# Shaping a nanobody against a Brevundimonas DUF6894 protein

This site on a DUF6894 domain-containing protein from Brevundimonas posed a mixed chemical problem. Its helices and strands set hydrophobic side chains among glutamates and an arginine, so a binder had to cover nonpolar surface while accommodating charge.

Target sequence: MATYDFILSGVDAEMSLEGAASTDAEAWREAILFLSEMLREKPVREGGAFSLQIIVRNEGREICRVGASAH

Starting nanobody: EVQLVESGGGLVQPGGSLTLSCAASGSVNSNFYYAWYRQAPGKKRELVAGITPSDFPLYMDSVKGRFTISRDNAKNSVYLQMNSLRAEDTAVYYCAADDVDEDGFWYWGQGTLVTVSS

All structures and binding effects were computed, not measured. Numbering is sequential along each chain and follows no antibody scheme. Each variant carried mutations in the template, the best nanobody up to that point.

## Variant 1: serine at 52 and 56

Serines in place of Thr52 and Phe56 were predicted to diminish binding sharply. In CDR2, Thr52 had hydrogen-bonded to target Glu30, while Phe56 lay against target Phe6, Gly19, Ala20, Ala21 and Glu30. The variant could not be placed reliably, perhaps for want of that broad aromatic surface.

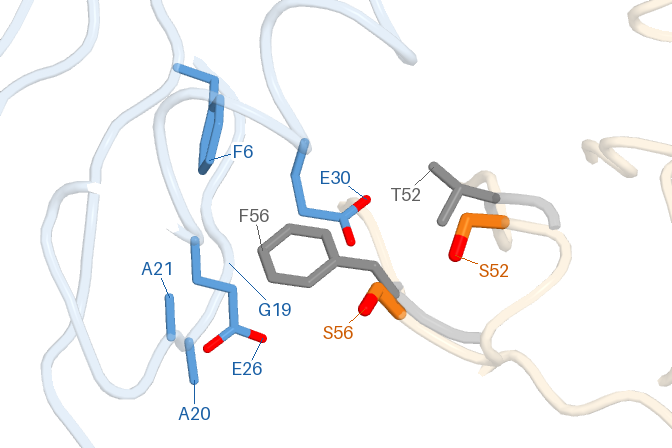
Serines in place of Thr52 and Phe56, overlaid on the template's pose near target Phe6 and Glu30, with old side chains gray, new ones orange and target residues blue. The close-ups each come from a single predicted structure, whose polar contacts are dashed; a bond that most other predictions lack is treated as absent in the text.

## Variant 2: histidine at 52, glutamine at 105

Predicted binding fell steeply with histidine in place of Thr52 and glutamine in place of Phe105. The originals had met target Glu30 and Pro43, respectively. No dependable complex emerged, and either crowding in CDR2 or lost nonpolar contact in CDR3 could have been responsible.

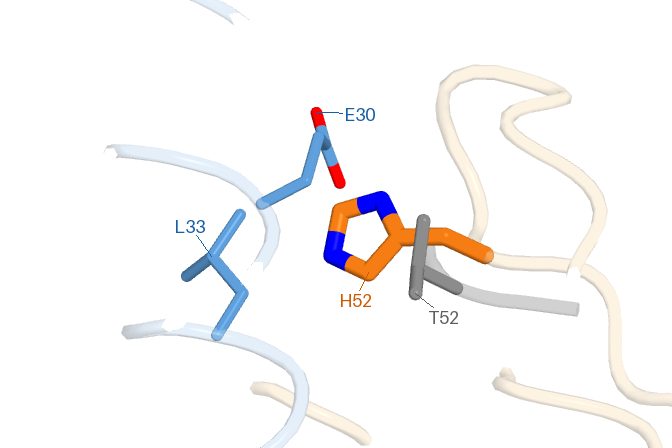
Histidine in place of Thr52, beside target Glu30 and Leu33.

## Variant 3: alanine at 57, arginine at 100

Alanine in place of Pro57, with arginine in place of Val100, greatly diminished modelled binding. Pro57 had only grazed target Glu18 and Gly19, and Val100 target Glu37 and Arg40. Such light contacts did not explain the loss of a clear binding mode, though altered loop shape or charge repulsion might.

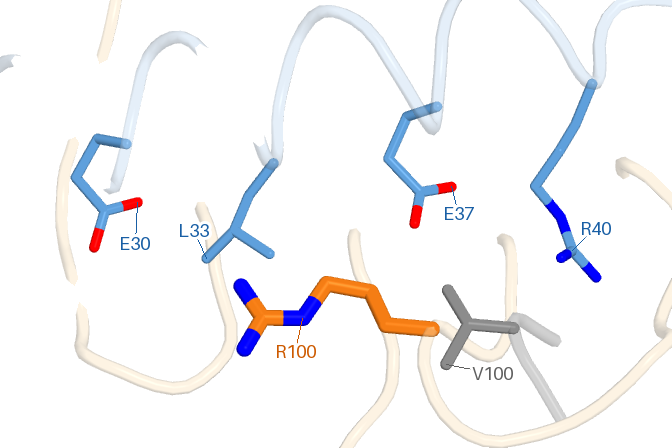
Arginine in place of Val100, near target Glu37 and Arg40.

## Variant 4: arginine at 98, tyrosine at 106

With arginine in place of Asp98 and tyrosine in place of Trp106, binding was predicted to be far weaker. In CDR3, Asp98 had formed a salt bridge with target Arg40, and Trp106 had covered target Glu37, Met38, Arg40 and Glu41. The new contacts were uncertain.

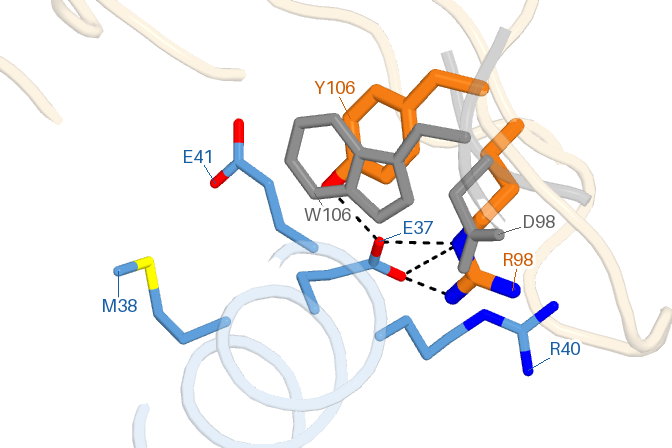
Arginine in place of Asp98 and tyrosine in place of Trp106, near target Glu37, Arg40 and Glu41.

## Variant 5: tyrosine at 106

Alone, tyrosine in place of Trp106 was predicted to boost binding, and it entered the template. The smaller ring packed less widely, but kept the hydrogen bond to target Glu37's backbone and added one to its side chain. Binder Leu47 also gained contact with target Met38.

This implicated Arg98 in the previous loss, plausibly because it turned attraction to target Arg40 into repulsion.

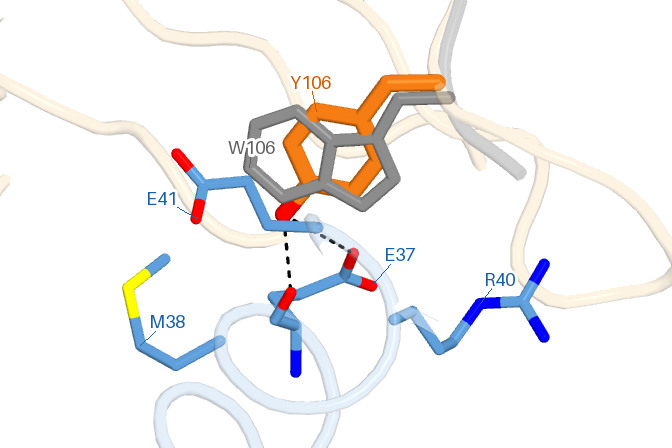
Tyrosine in place of Trp106, beside target Glu37, Met38, Arg40 and Glu41.

## Variant 6: aspartate at 105 and 106

Aspartates in place of Phe105 and Tyr106 severely diminished predicted binding. Phe105 had touched target Pro43, and Tyr106 target Glu37, Arg40 and Glu41. No convincing arrangement remained, probably because small carboxylates offered little packing and repelled the glutamates.

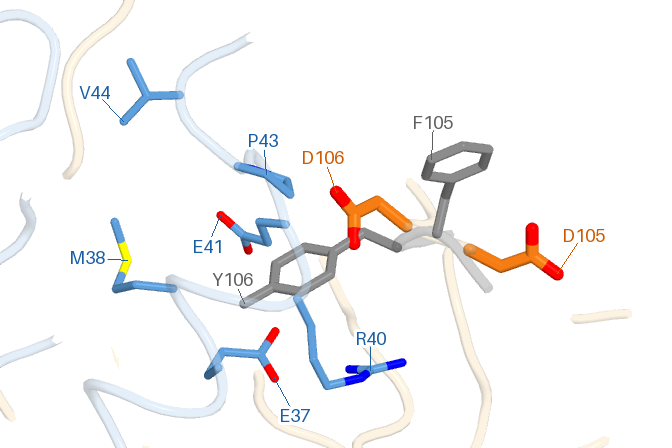
Aspartates in place of Phe105 and Tyr106, near target Glu37, Glu41 and Pro43.

## Variant 7: lysine at 58

Lysine in place of Leu58 was predicted to diminish binding greatly. This CDR2 leucine had nestled against target Phe6, Leu17 and Phe34. The variant's placement was unresolved, but burying a charge in that hydrophobic patch was probably costly.

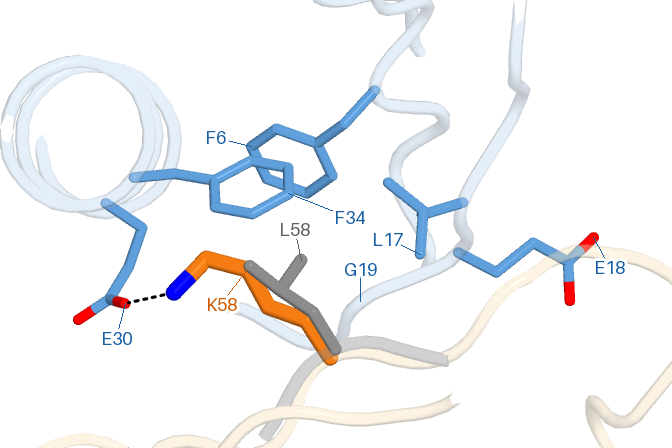
Lysine in place of Leu58, facing target Phe6, Leu17 and Phe34.

## Variant 8: methionine at 59

Methionine in place of Tyr59 left predicted binding essentially unchanged and was not kept. Both residues made a backbone-to-backbone hydrogen bond with target Glu18, an interaction that need not depend on the side chain.

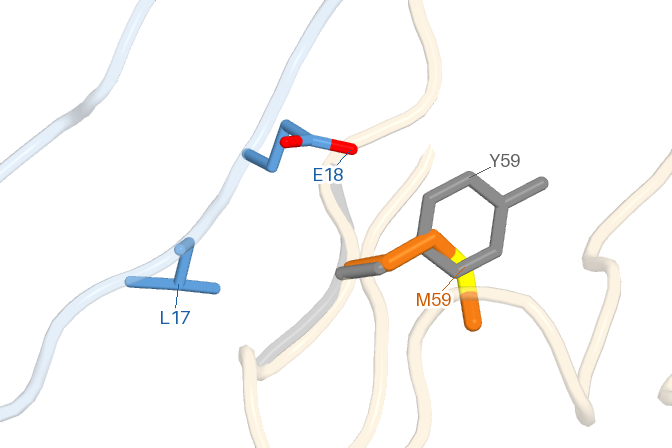
Methionine in place of Tyr59, alongside target Leu17 and Glu18.

## Variant 9: serine at 52, asparagine at 104

Together, serine in place of Thr52 and asparagine in place of Gly104 were predicted to boost binding, and both were carried forward. Serine preserved the hydrogen bond to target Glu30, while asparagine, like glycine, merely brushed target Arg40.

These contacts did not explain the gain, and neither mutation could be credited alone. Serine's acceptability here did suggest that variant 1 had suffered mainly from losing Phe56.

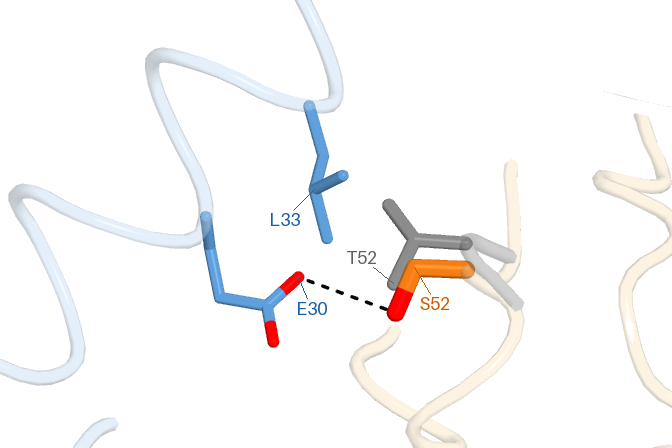
Serine in place of Thr52, beside target Glu30 and Leu33.

## Variant 10: arginine at 52

Modelled binding dropped sharply with arginine in place of Ser52. Serine had hydrogen-bonded to target Glu30, whereas arginine gave no credible complex despite its complementary charge. As with histidine, the position may have lacked room.

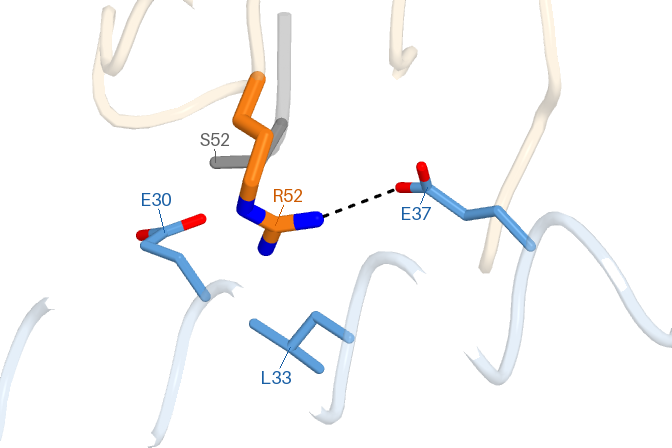
Arginine in place of Ser52, near target Glu30, Leu33 and Glu37.

## Variant 11: glycine at 98

Glycine in place of Asp98 was predicted to diminish binding severely. It removed a negative charge near target Glu37, but also the salt-bridge partner of target Arg40, and left the docking uncertain. The bridge probably outweighed the repulsion, although glycine may also have loosened CDR3.

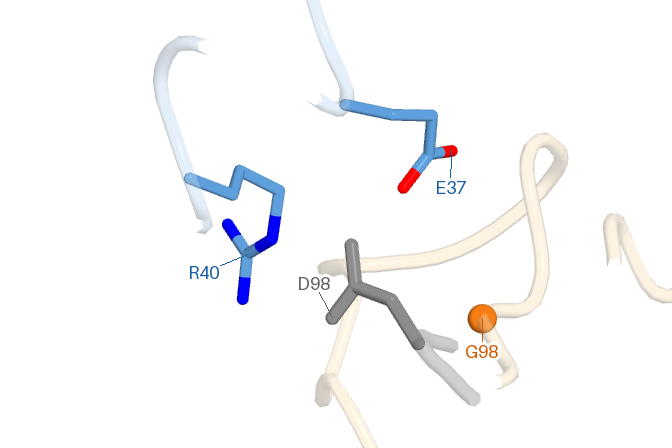
Glycine in place of Asp98, near target Glu37 and Arg40.

## Variant 12: phenylalanine at 33

With phenylalanine in place of Tyr33, predicted binding diminished. Both CDR1 rings rested on target Glu37, so the hydroxyl apparently contributed something that the contacts did not reveal.

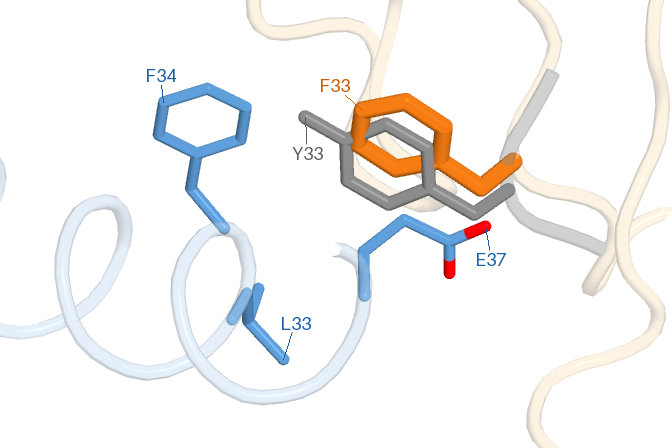
Phenylalanine in place of Tyr33, beside target Leu33, Phe34 and Glu37.

## Variant 13: arginine at 58, tryptophan at 99

A large predicted loss followed from arginine in place of Leu58 and tryptophan in place of Asp99. Leu58 had occupied the hydrophobic patch, and Asp99's backbone had hydrogen-bonded to target Arg40. No reliable geometry emerged. The lysine variant suggested that charge at 58 was harmful enough, leaving tryptophan's effect unknown.

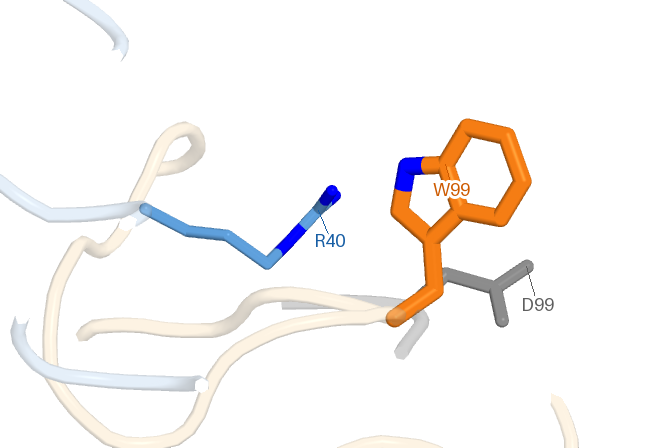
Tryptophan in place of Asp99, overlaid on the template's pose near target Arg40.

## Variant 14: glutamine at 106

Glutamine in place of Tyr106 greatly diminished computed binding. In this template, tyrosine had hydrogen-bonded to target Glu37 and leaned on target Glu41. Glutamine can also donate hydrogen bonds, yet it yielded no well-defined complex, suggesting that the ring mattered.

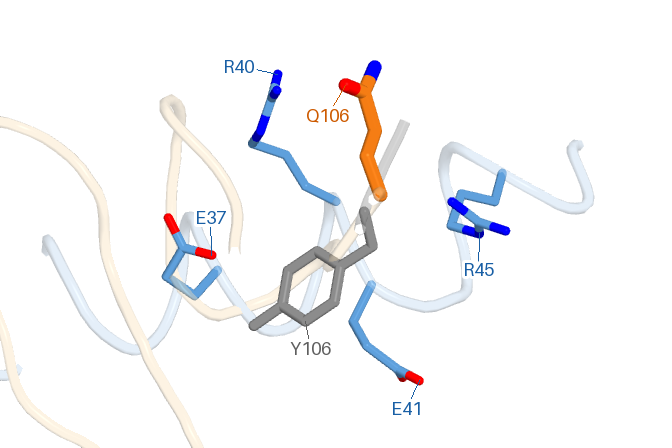
Glutamine in place of Tyr106, overlaid on the template's pose near target Glu37, Arg40 and Glu41.

## Variant 15: leucine at 33

Binding was predicted to diminish steeply with leucine in place of Tyr33. Tyrosine had lain against target Glu37, while leucine's contacts could not be established. The milder loss with phenylalanine suggested that a flat ring fitted better than a branched chain.

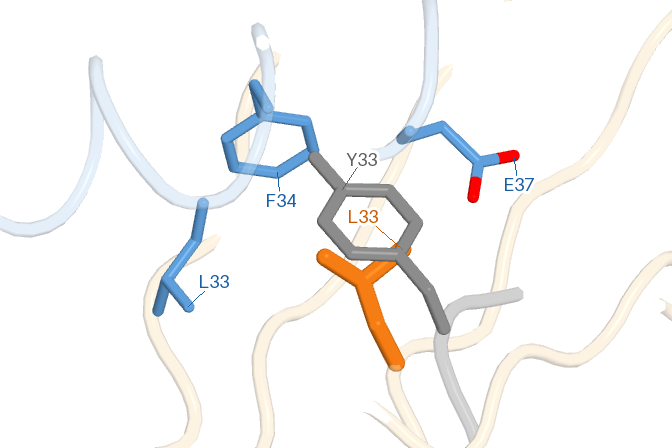
Leucine in place of Tyr33, near target Leu33, Phe34 and Glu37.

## Variant 16: tryptophan at 106

Tryptophan in place of Tyr106 was predicted to boost binding and was kept. It hydrogen-bonded to target Glu37's backbone instead of its side chain, and spread across target Glu37, Met38, Arg40 and Glu41. Binder Tyr33 and Val100 gained contact with target Leu33, and Val100's backbone bonded to target Arg40.

This reversed variant 5, but with Ser52 and Asn104 now present. The preferred ring may therefore have depended on its surroundings.

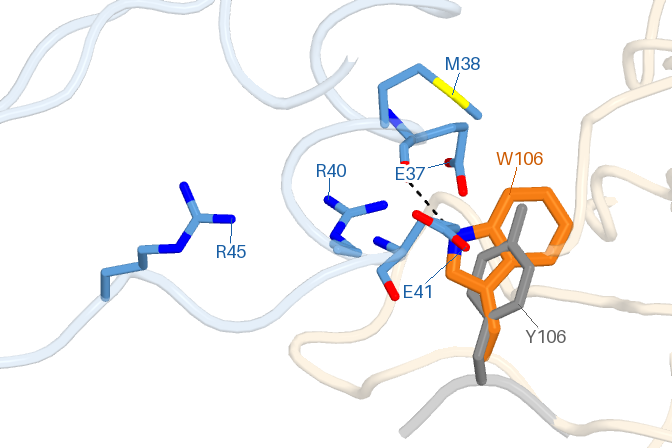
Tryptophan in place of Tyr106, beside target Glu37, Met38, Arg40 and Glu41.

## The resulting design

Variant 16 was the best overall. It differed from the start only by Ser52 and Asn104, yet its predicted binding was far stronger. Confidence in its modelled interface was moderate.

Final nanobody: EVQLVESGGGLVQPGGSLTLSCAASGSVNSNFYYAWYRQAPGKKRELVAGISPSDFPLYMDSVKGRFTISRDNAKNSVYLQMNSLRAEDTAVYYCAADDVDEDNFWYWGQGTLVTVSS

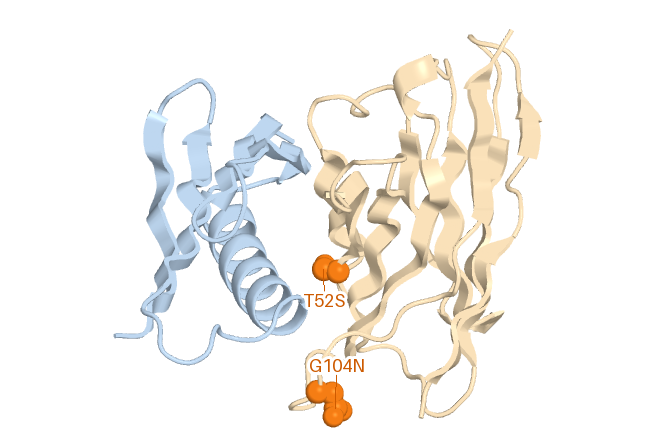
The final complex, with the target pale blue, the nanobody pale orange and the changed side chains, Ser52 and Asn104, as orange spheres.

## What the target wanted from a binder

In CDR2, the predictions favored hydrophobic Phe56 and Leu58 around target Phe6, and a small hydroxyl-bearing residue at 52 for target Glu30. Position 59 bonded through its backbone and tolerated methionine. Around target Glu37, Arg40 and Glu41, they favored tyrosine at binder position 33, aspartate at 98 and a hydrogen-bonding aromatic at 106, preferably tryptophan once Ser52 and Asn104 were present.

The predictions argued against bulk at 52, positive charge at 58, losing the carboxylate at 98, and replacing the rings at 33, 106 and probably 56 with nonaromatic side chains.